# Fitting a minibinder to a response regulatory domain

The surface we are looking at is a mostly helical patch, where aromatic rings, leucines and alanines lie among polar and charged side chains. It belongs to our target, a response regulatory domain-containing protein from Jannaschia.

Here is the target sequence: MIRPEPIVLVVGQCFETKNDYDMARKTLSREGIEMLRAADQHGAALRICEADPAVVLIDLTLKDGSPLAVADFCNYRRPDTRVILLRGGNLMADGSLFAHVGNAAALVSDQIPTGDLMALVAFHAGRRLTPA

And here is the starting minibinder, 78 residues long: SDAGLSYPEQPVAAKERIDALDRQIEEARAAGDEELARRLEARLKREIFKLVLVLKIMHAVKRGDEAEVRSLERELAQ

Predicted complex (target, then binder):
Amino acid sequence: MIRPEPIVLVVGQCFETKNDYDMARKTLSREGIEMLRAADQHGAALRICEADPAVVLIDLTLKDGSPLAVADFCNYRRPDTRVILLRGGNLMADGSLFAHVGNAAALVSDQIPTGDLMALVAFHAGRRLTPA
Amino acid sequence: SDAGLSYPEQPVAAKERIDALDRQIEEARAAGDEELARRLEARLKREIFKLVLVLKIMHAVKRGDEAEVRSLERELAQ
Repeated sequence: MIRPEPIVLVVGQCFETKNDYDMARKTLSREGIEMLRAADQHGAALRICEADPAVVLIDLTLKDGSPLAVADFCNYRRPDTRVILLRGGNLMADGSLFAHVGNAAALVSDQIPTGDLMALVAFHAGRRLTPA
Repeated sequence: SDAGLSYPEQPVAAKERIDALDRQIEEARAAGDEELARRLEARLKREIFKLVLVLKIMHAVKRGDEAEVRSLERELAQ
């Protein structure tokens, strides 16, 4: 079976401006990577099931949701998908963040430049843990 | 039904049901049975949201937020 282009799912805001979002989408498109967006945990869960993304980028400031629940959902449903957690300005990292996500590839500050973030995302999209 | 399962066991059972529903939907579409496919897709959506709720409950338990646990458990029982 030939898989279509790798998909990156962005959950929550993740980007401060529409321009940053559009630049991120174009950057991934040049790498042959499609970018999808989900606004909340329910949309994210549906997209994870429907699209089988290579990477899920989750904004930890996701309101009224549980970004860690989305990450855990991904681990149960799509264990080969790489999860990147985008941490807000308030540092909430303790060891428990990684204990909740079996496939967590990274925990990244939201202060990272968009270009660097997208390079990391593209790297993981090309290296997803698909059995040979 | 997940009655009698601990919270760590419930996500595994739900994942298995979701996987089975995916296969059933593929079979229904291959057979051209669009009504069955739509019914199975509705059930799949409910199972997906149920798993999200269970995972939210597990995180609320770890935080010790008993009021949130009770609220989410009421939602799950619907």

The binder's second helix lies across the patch, touching target residues that include H42, L46, A69 and F73, while its first helix meets the target's Y76 and R77. Nothing here is measured in a lab: every structure is a prediction, and every effect is judged by computation. A script picks the replacements, and each variant is built from and compared with the best design so far, which we call the baseline.

## 1. H59→T

We begin on helix 2, where the binder's H59 rests against the target's L68, A69 and H100 and hydrogen-bonds to D72. With threonine here, the variant underperforms badly in silico. The model cannot place it with confidence, so we have no new contacts to read. Threonine is probably too short to reach the histidine's partners.

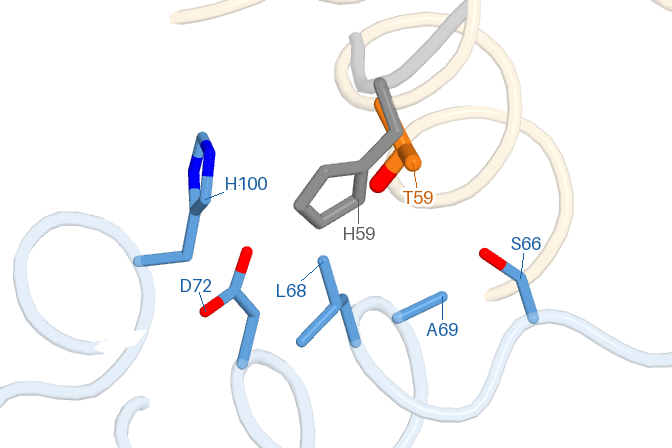
H59→T laid onto the earlier pose, with the old side chain gray, the new one orange, and target residues including A69, D72 and H100 blue. Here and below, any dashes link polar atoms that lie close in one sampled model; only those that persist from model to model count as bonds in the text.

## 2. D19→E

On helix 1, the binder's D19 forms a salt bridge with the target's R77. Glutamate keeps the charge and adds a methylene group. This replacement is predicted to be damaging, and no reliable pose emerges. Since the charge is unchanged, side-chain length or flexibility seems to matter here.

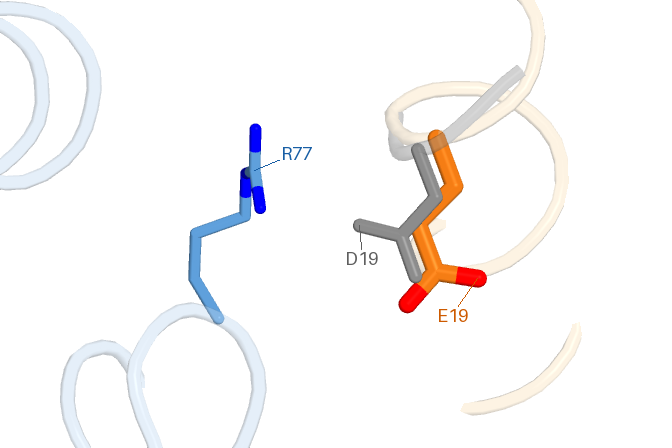
D19→E beside the target's R77.

## 3. F49→L

The binder's F49, on helix 2, lies against the target's H42 and L46. Leucine is also hydrophobic, but smaller and branched. By the model, this variant is far less likely to bind, and its position on the target is uncertain. We may infer that a flat ring offers something that hydrophobicity alone does not.

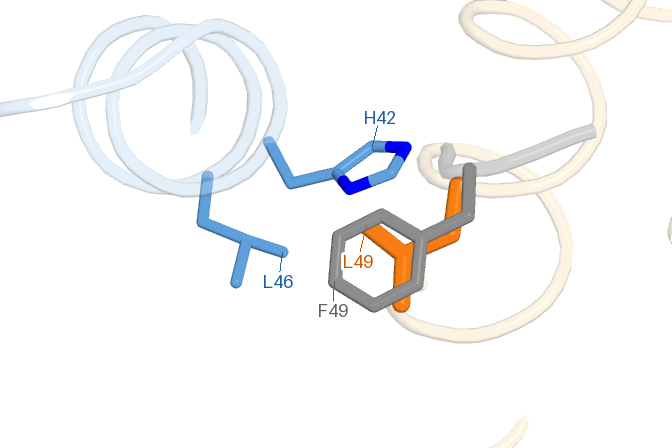
F49→L with the target's H42 and L46.

## 4. D19→E + L55→P

Glutamate again replaces the aspartate paired with the target's R77, while proline replaces L55, which nestles among the target's A69, D72, F73 and Y76. The pair is predicted to be severely damaging, with no trustworthy pose. Proline lacks a backbone amide hydrogen and could distort helix 2, although D19→E is already unfavorable alone.

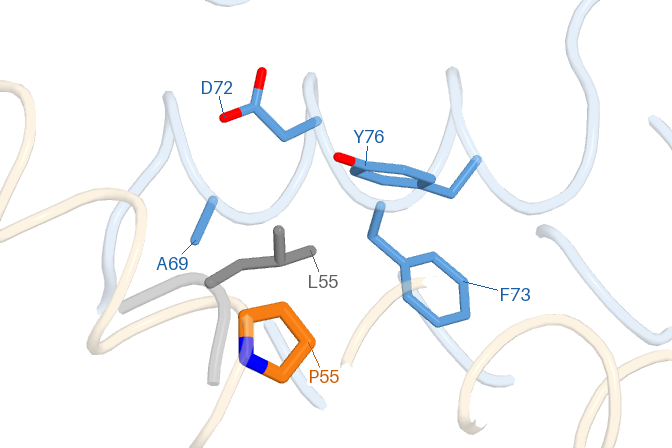
L55→P overlaid on the earlier pose, near the target's A69, D72, F73 and Y76.

## 5. L55→R

Now only L55 changes, putting arginine where leucine meets the target's A69, D72, F73 and Y76. The variant falls far below the baseline in silico, and the model finds no convincing placement. Arginine suits helices well, so the likelier problem is a long, charged side chain in a largely nonpolar site.

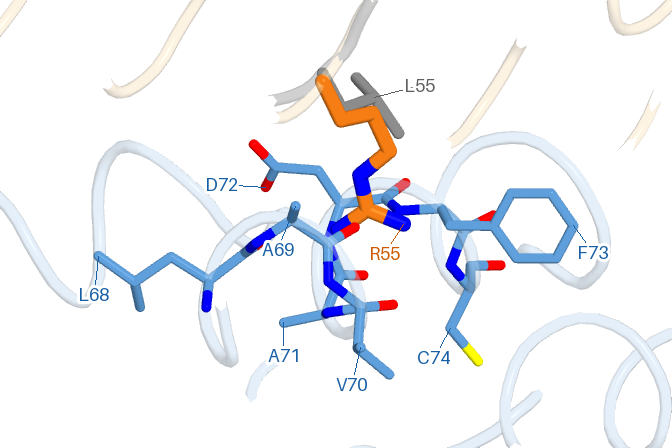
L55→R overlaid on the earlier pose, with target residues L68 through C74.

## 6. K56→A

Next door on helix 2, the binder's K56 leans on the target's S66. We cut it back to alanine, and the variant outperforms the starting design in silico, becoming our baseline.

A56 only grazes the target's Q41, S66 and A69, but look at its neighbors. The binder's V52 gains contact with the target's A45 and A69, and the binder's L53 now meets the target's H42. Removing the long lysine plausibly lets the helix settle closer.

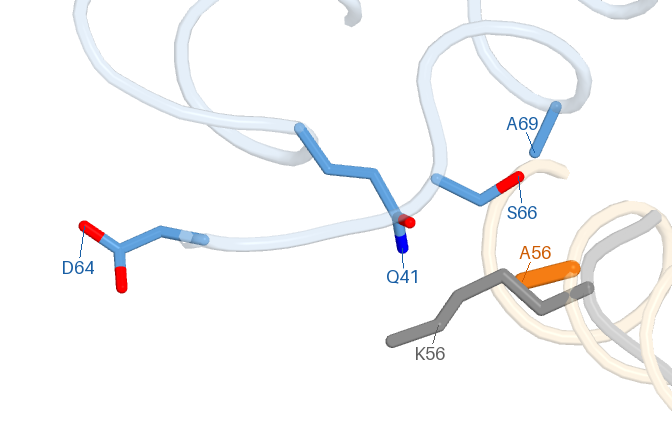
K56→A with the target's Q41, D64, S66 and A69.

## 7. F49→M

We return to the binder ring that touches the target's H42 and L46, this time substituting flexible methionine. The model rates the variant less likely to bind.

M49 keeps H42 but loses L46. The binder's V52 also parts from the target's A69, and E75, on binder helix 3, loses a hydrogen bond to the target's H42. A flexible chain may support this region less well than a rigid ring.

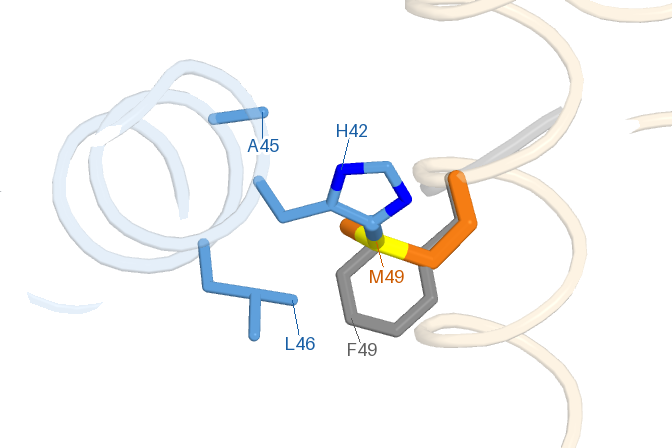
F49→M near the target's H42, A45 and L46.

## 8. I18→L + E75→M

The binder's I18, on helix 1, touches the target's R77, and its E75 makes that hydrogen bond to the target's H42. Replacing both gives a variant that underperforms in silico.

L18 merely brushes the target's F73 and R77, M75 finds no lasting partner, and the binder's V52 loses the target's A69. Either altered branching or the missing polar contact could be responsible; we cannot separate them.

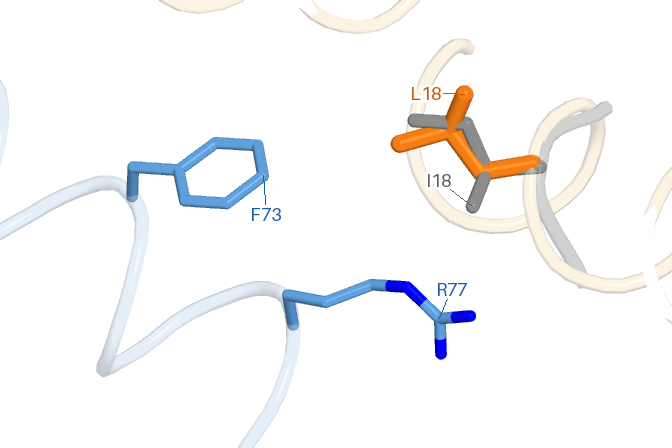
I18→L beside the target's F73 and R77.

## 9. F49→L + V52→A

Here two side chains on binder helix 2 shrink: F49, against the target's H42 and L46, and V52, among the target's Q41, A45, A69 and F73. The predicted damage is large, and no dependable pose remains. Alanine may leave a hollow where valine sits, but F49→L is very harmful alone in the starting design, so the valine's share is unknown.

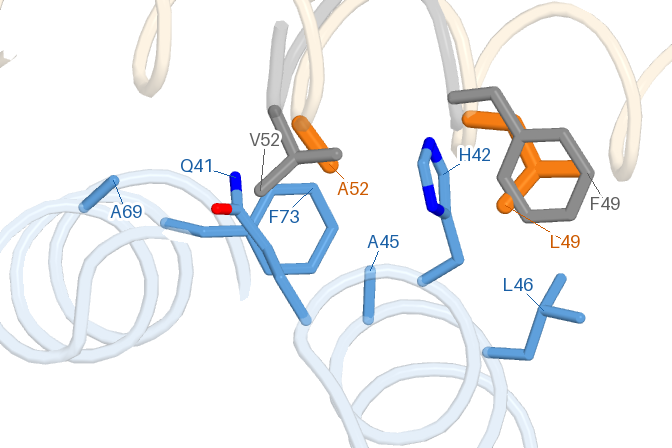
F49→L + V52→A with the target's Q41, H42, A45, L46, A69 and F73.

## 10. D22→E + A56→T

The binder's D22, on helix 1, forms a salt bridge with the target's R77, while its A56 sits lightly by the target's Q41, S66 and A69. Both grow, and the result is less likely to bind, by the model.

E22 keeps the salt bridge, and T56 hydrogen-bonds to Q41 and touches S66. Yet the contacts that the binder's V52 and L53 gain in variant 6 disappear. That suggests bulk at position 56 holds the helix away, although E22 may contribute. A new hydrogen bond need not improve a design.

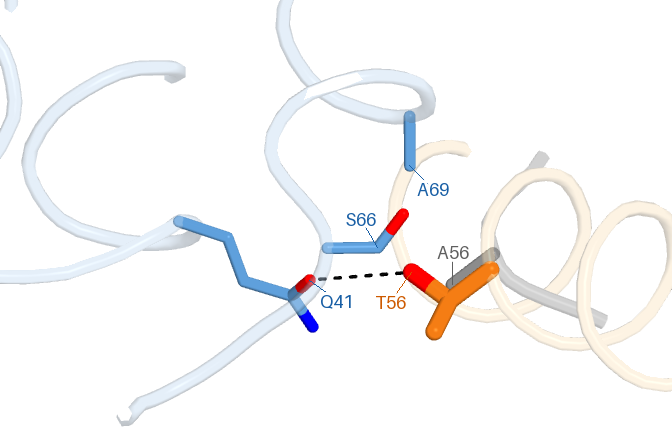
A56→T with the target's Q41, S66 and A69.

## 11. K15→I + L51→F

On binder helix 1, K15 lies against the target's Y76; on helix 2, L51 meets the target's F73. Isoleucine and phenylalanine take their places. Together they are predicted to be advantageous, and both join A56 in the baseline.

I15 touches the target's Y76 and R77, while F51 spans F73 and Y76. More nonpolar surface around those target rings is a reasonable explanation, though neither replacement can take the credit alone.

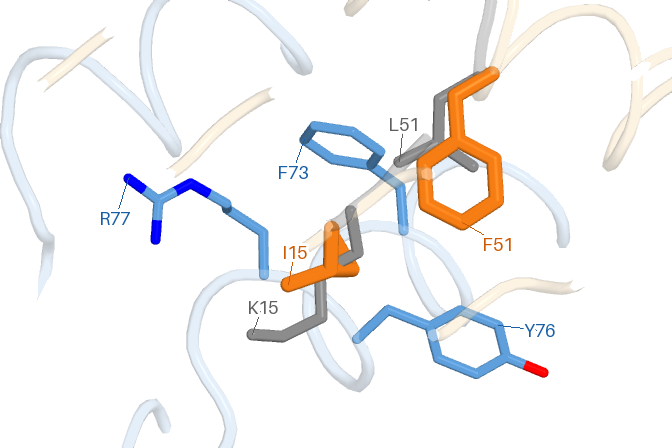
K15→I + L51→F with the target's F73, Y76 and R77.

## 12. F49→S

The binder's F49, still against the target's H42 and L46, now becomes a small, polar serine. In silico, this variant underperforms by a wide margin.

S49 does hydrogen-bond to H42, but the binder's L53 and E75 both lose touch with that histidine. A small hydroxyl-bearing group apparently cannot stand in for the broad face of a ring.

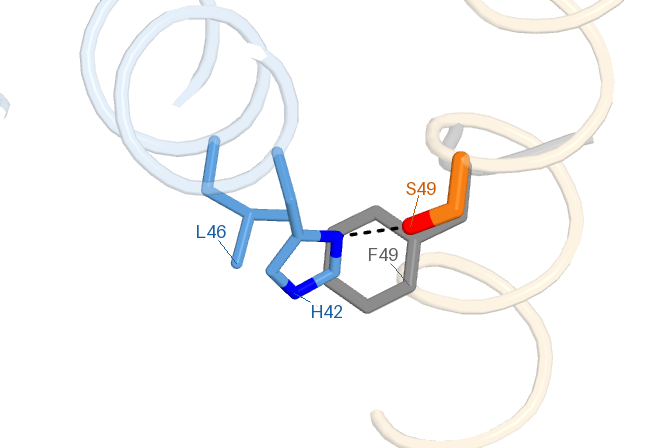
F49→S beside the target's H42 and L46.

## 13. K45→L

A turn earlier on helix 2, the binder's K45 rests on the target's L46. The replacement sets leucine against leucine, and the model finds binding less likely.

L45 still touches L46, while the binder's F49 no longer does. These contacts leave the result largely unexplained. Lysine's charge may be useful near the target's acidic E50.

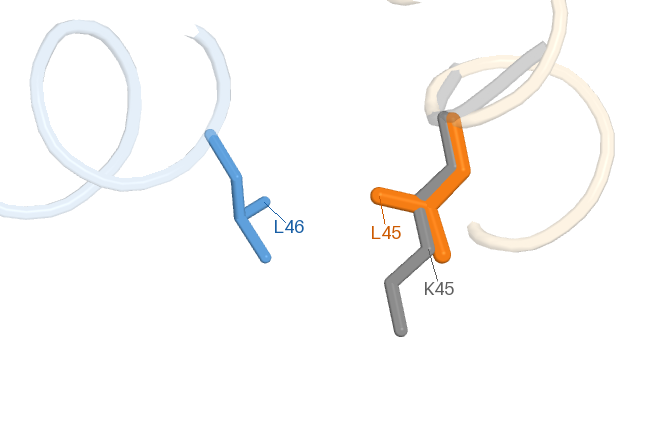
K45→L next to the target's L46.

## 14. D19→F + V52→A

Phenylalanine replaces the binder aspartate paired with the target's R77, and alanine replaces the valine touching the target's Q41, A45, A69 and F73. This combination is predicted to be highly damaging, and its pose is unresolved. A bulky ring at a polar position, a gap beneath helix 2, or both could account for it.

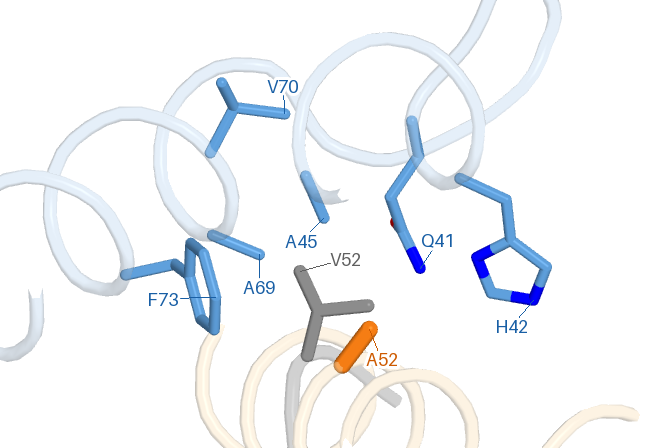
V52→A overlaid on the earlier pose, among target residues including Q41, A45, A69 and F73.

## 15. F51→Y + L53→A

The binder's F51, against the target's F73 and Y76, gains a hydroxyl, while its L53, against the target's H42, shrinks to alanine. Binding becomes much less likely, according to the model.

Y51 keeps both aromatic partners, whereas A53 leaves H42 and only skims the target's Q41. The lost packing or an awkwardly buried hydroxyl might be costly, but the contacts do not clearly explain so large a drop.

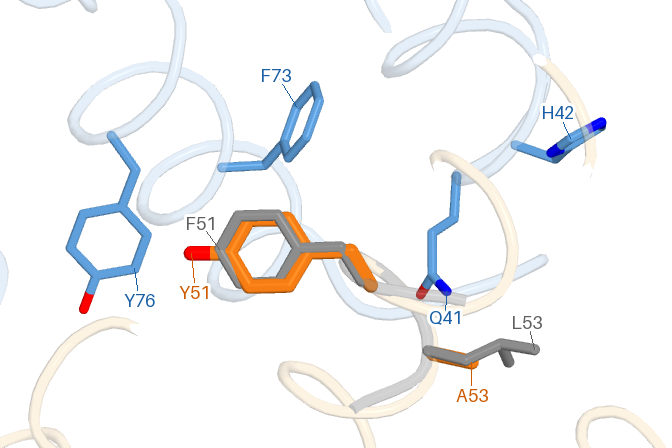
F51→Y + L53→A with the target's Q41, H42, F73 and Y76.

## 16. P11→K + F49→Y

The binder's P11, on helix 1, touches the target's Y76, and its F49 touches the target's H42 and L46. With lysine and tyrosine there, the variant outperforms the baseline in silico, and both replacements are kept.

K11 has no stable target contact, and Y49 rests on H42 without L46. Along binder helix 1, I15 and I18 lose the target's R77, and D19 trades its salt bridge for a hydrogen bond to the target's Y76. Perhaps removing proline lets that helix readjust while tyrosine preserves the ring at 49. The contacts offer no clear reason for the gain, and neither replacement is tested alone.

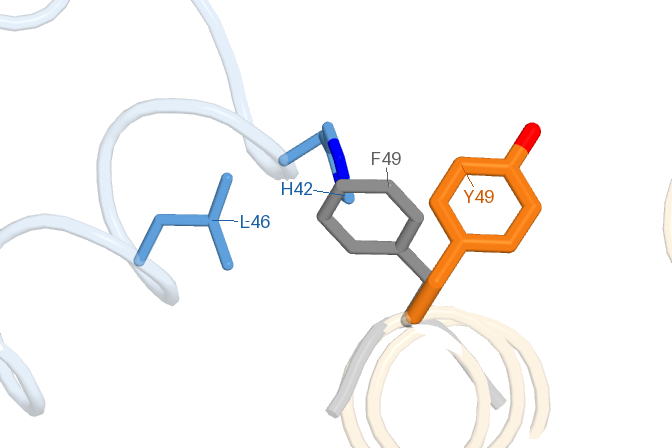
F49→Y with the target's H42 and L46.

## What this target asks of a binder

Variant 16 is the overall best. It carries P11→K + K15→I + F49→Y + L51→F + K56→A, has a confidently modelled interface, and far outperforms the starting design in silico.

Its sequence is: SDAGLSYPEQKVAAIERIDALDRQIEEARAAGDEELARRLEARLKREIYKFVLVLAIMHAVKRGDEAEVRSLERELAQ

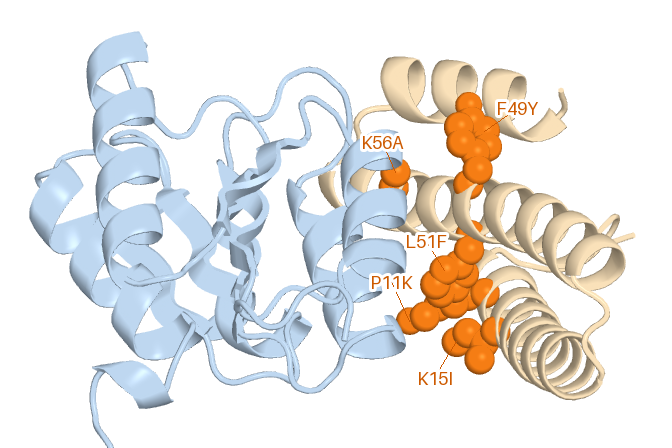
The whole final complex, with the target pale blue, the binder pale orange, and side chains that differ from the start as orange spheres.

The predictions favor an interface carried by binder helix 2, with hydrophobic I48, F51, V52 and L55 gathered around the target's F73. At one end, they favor histidine at 59, hydrogen-bonded to the target's D72. At the other, they favor an aromatic ring at 49 against the target's H42, and lysine at 45, which in the final model touches the target's L46 and forms a salt bridge with E50. Position 56 does best as a small alanine.

Binder helix 1 covers the adjoining edge, with I15 against the target's Y76, D19 hydrogen-bonded to that tyrosine, and D22 paired with the target's R77. Aspartate is preferred over glutamate at 19, and possibly at 22.

The predictions argue against leucine, methionine or serine at 49, leucine at 45, arginine at 55 and threonine at 59. Proline at 55, alanine at 52 or 53, tyrosine at 51 and threonine at 56 also look unfavorable, though we see each only alongside another replacement.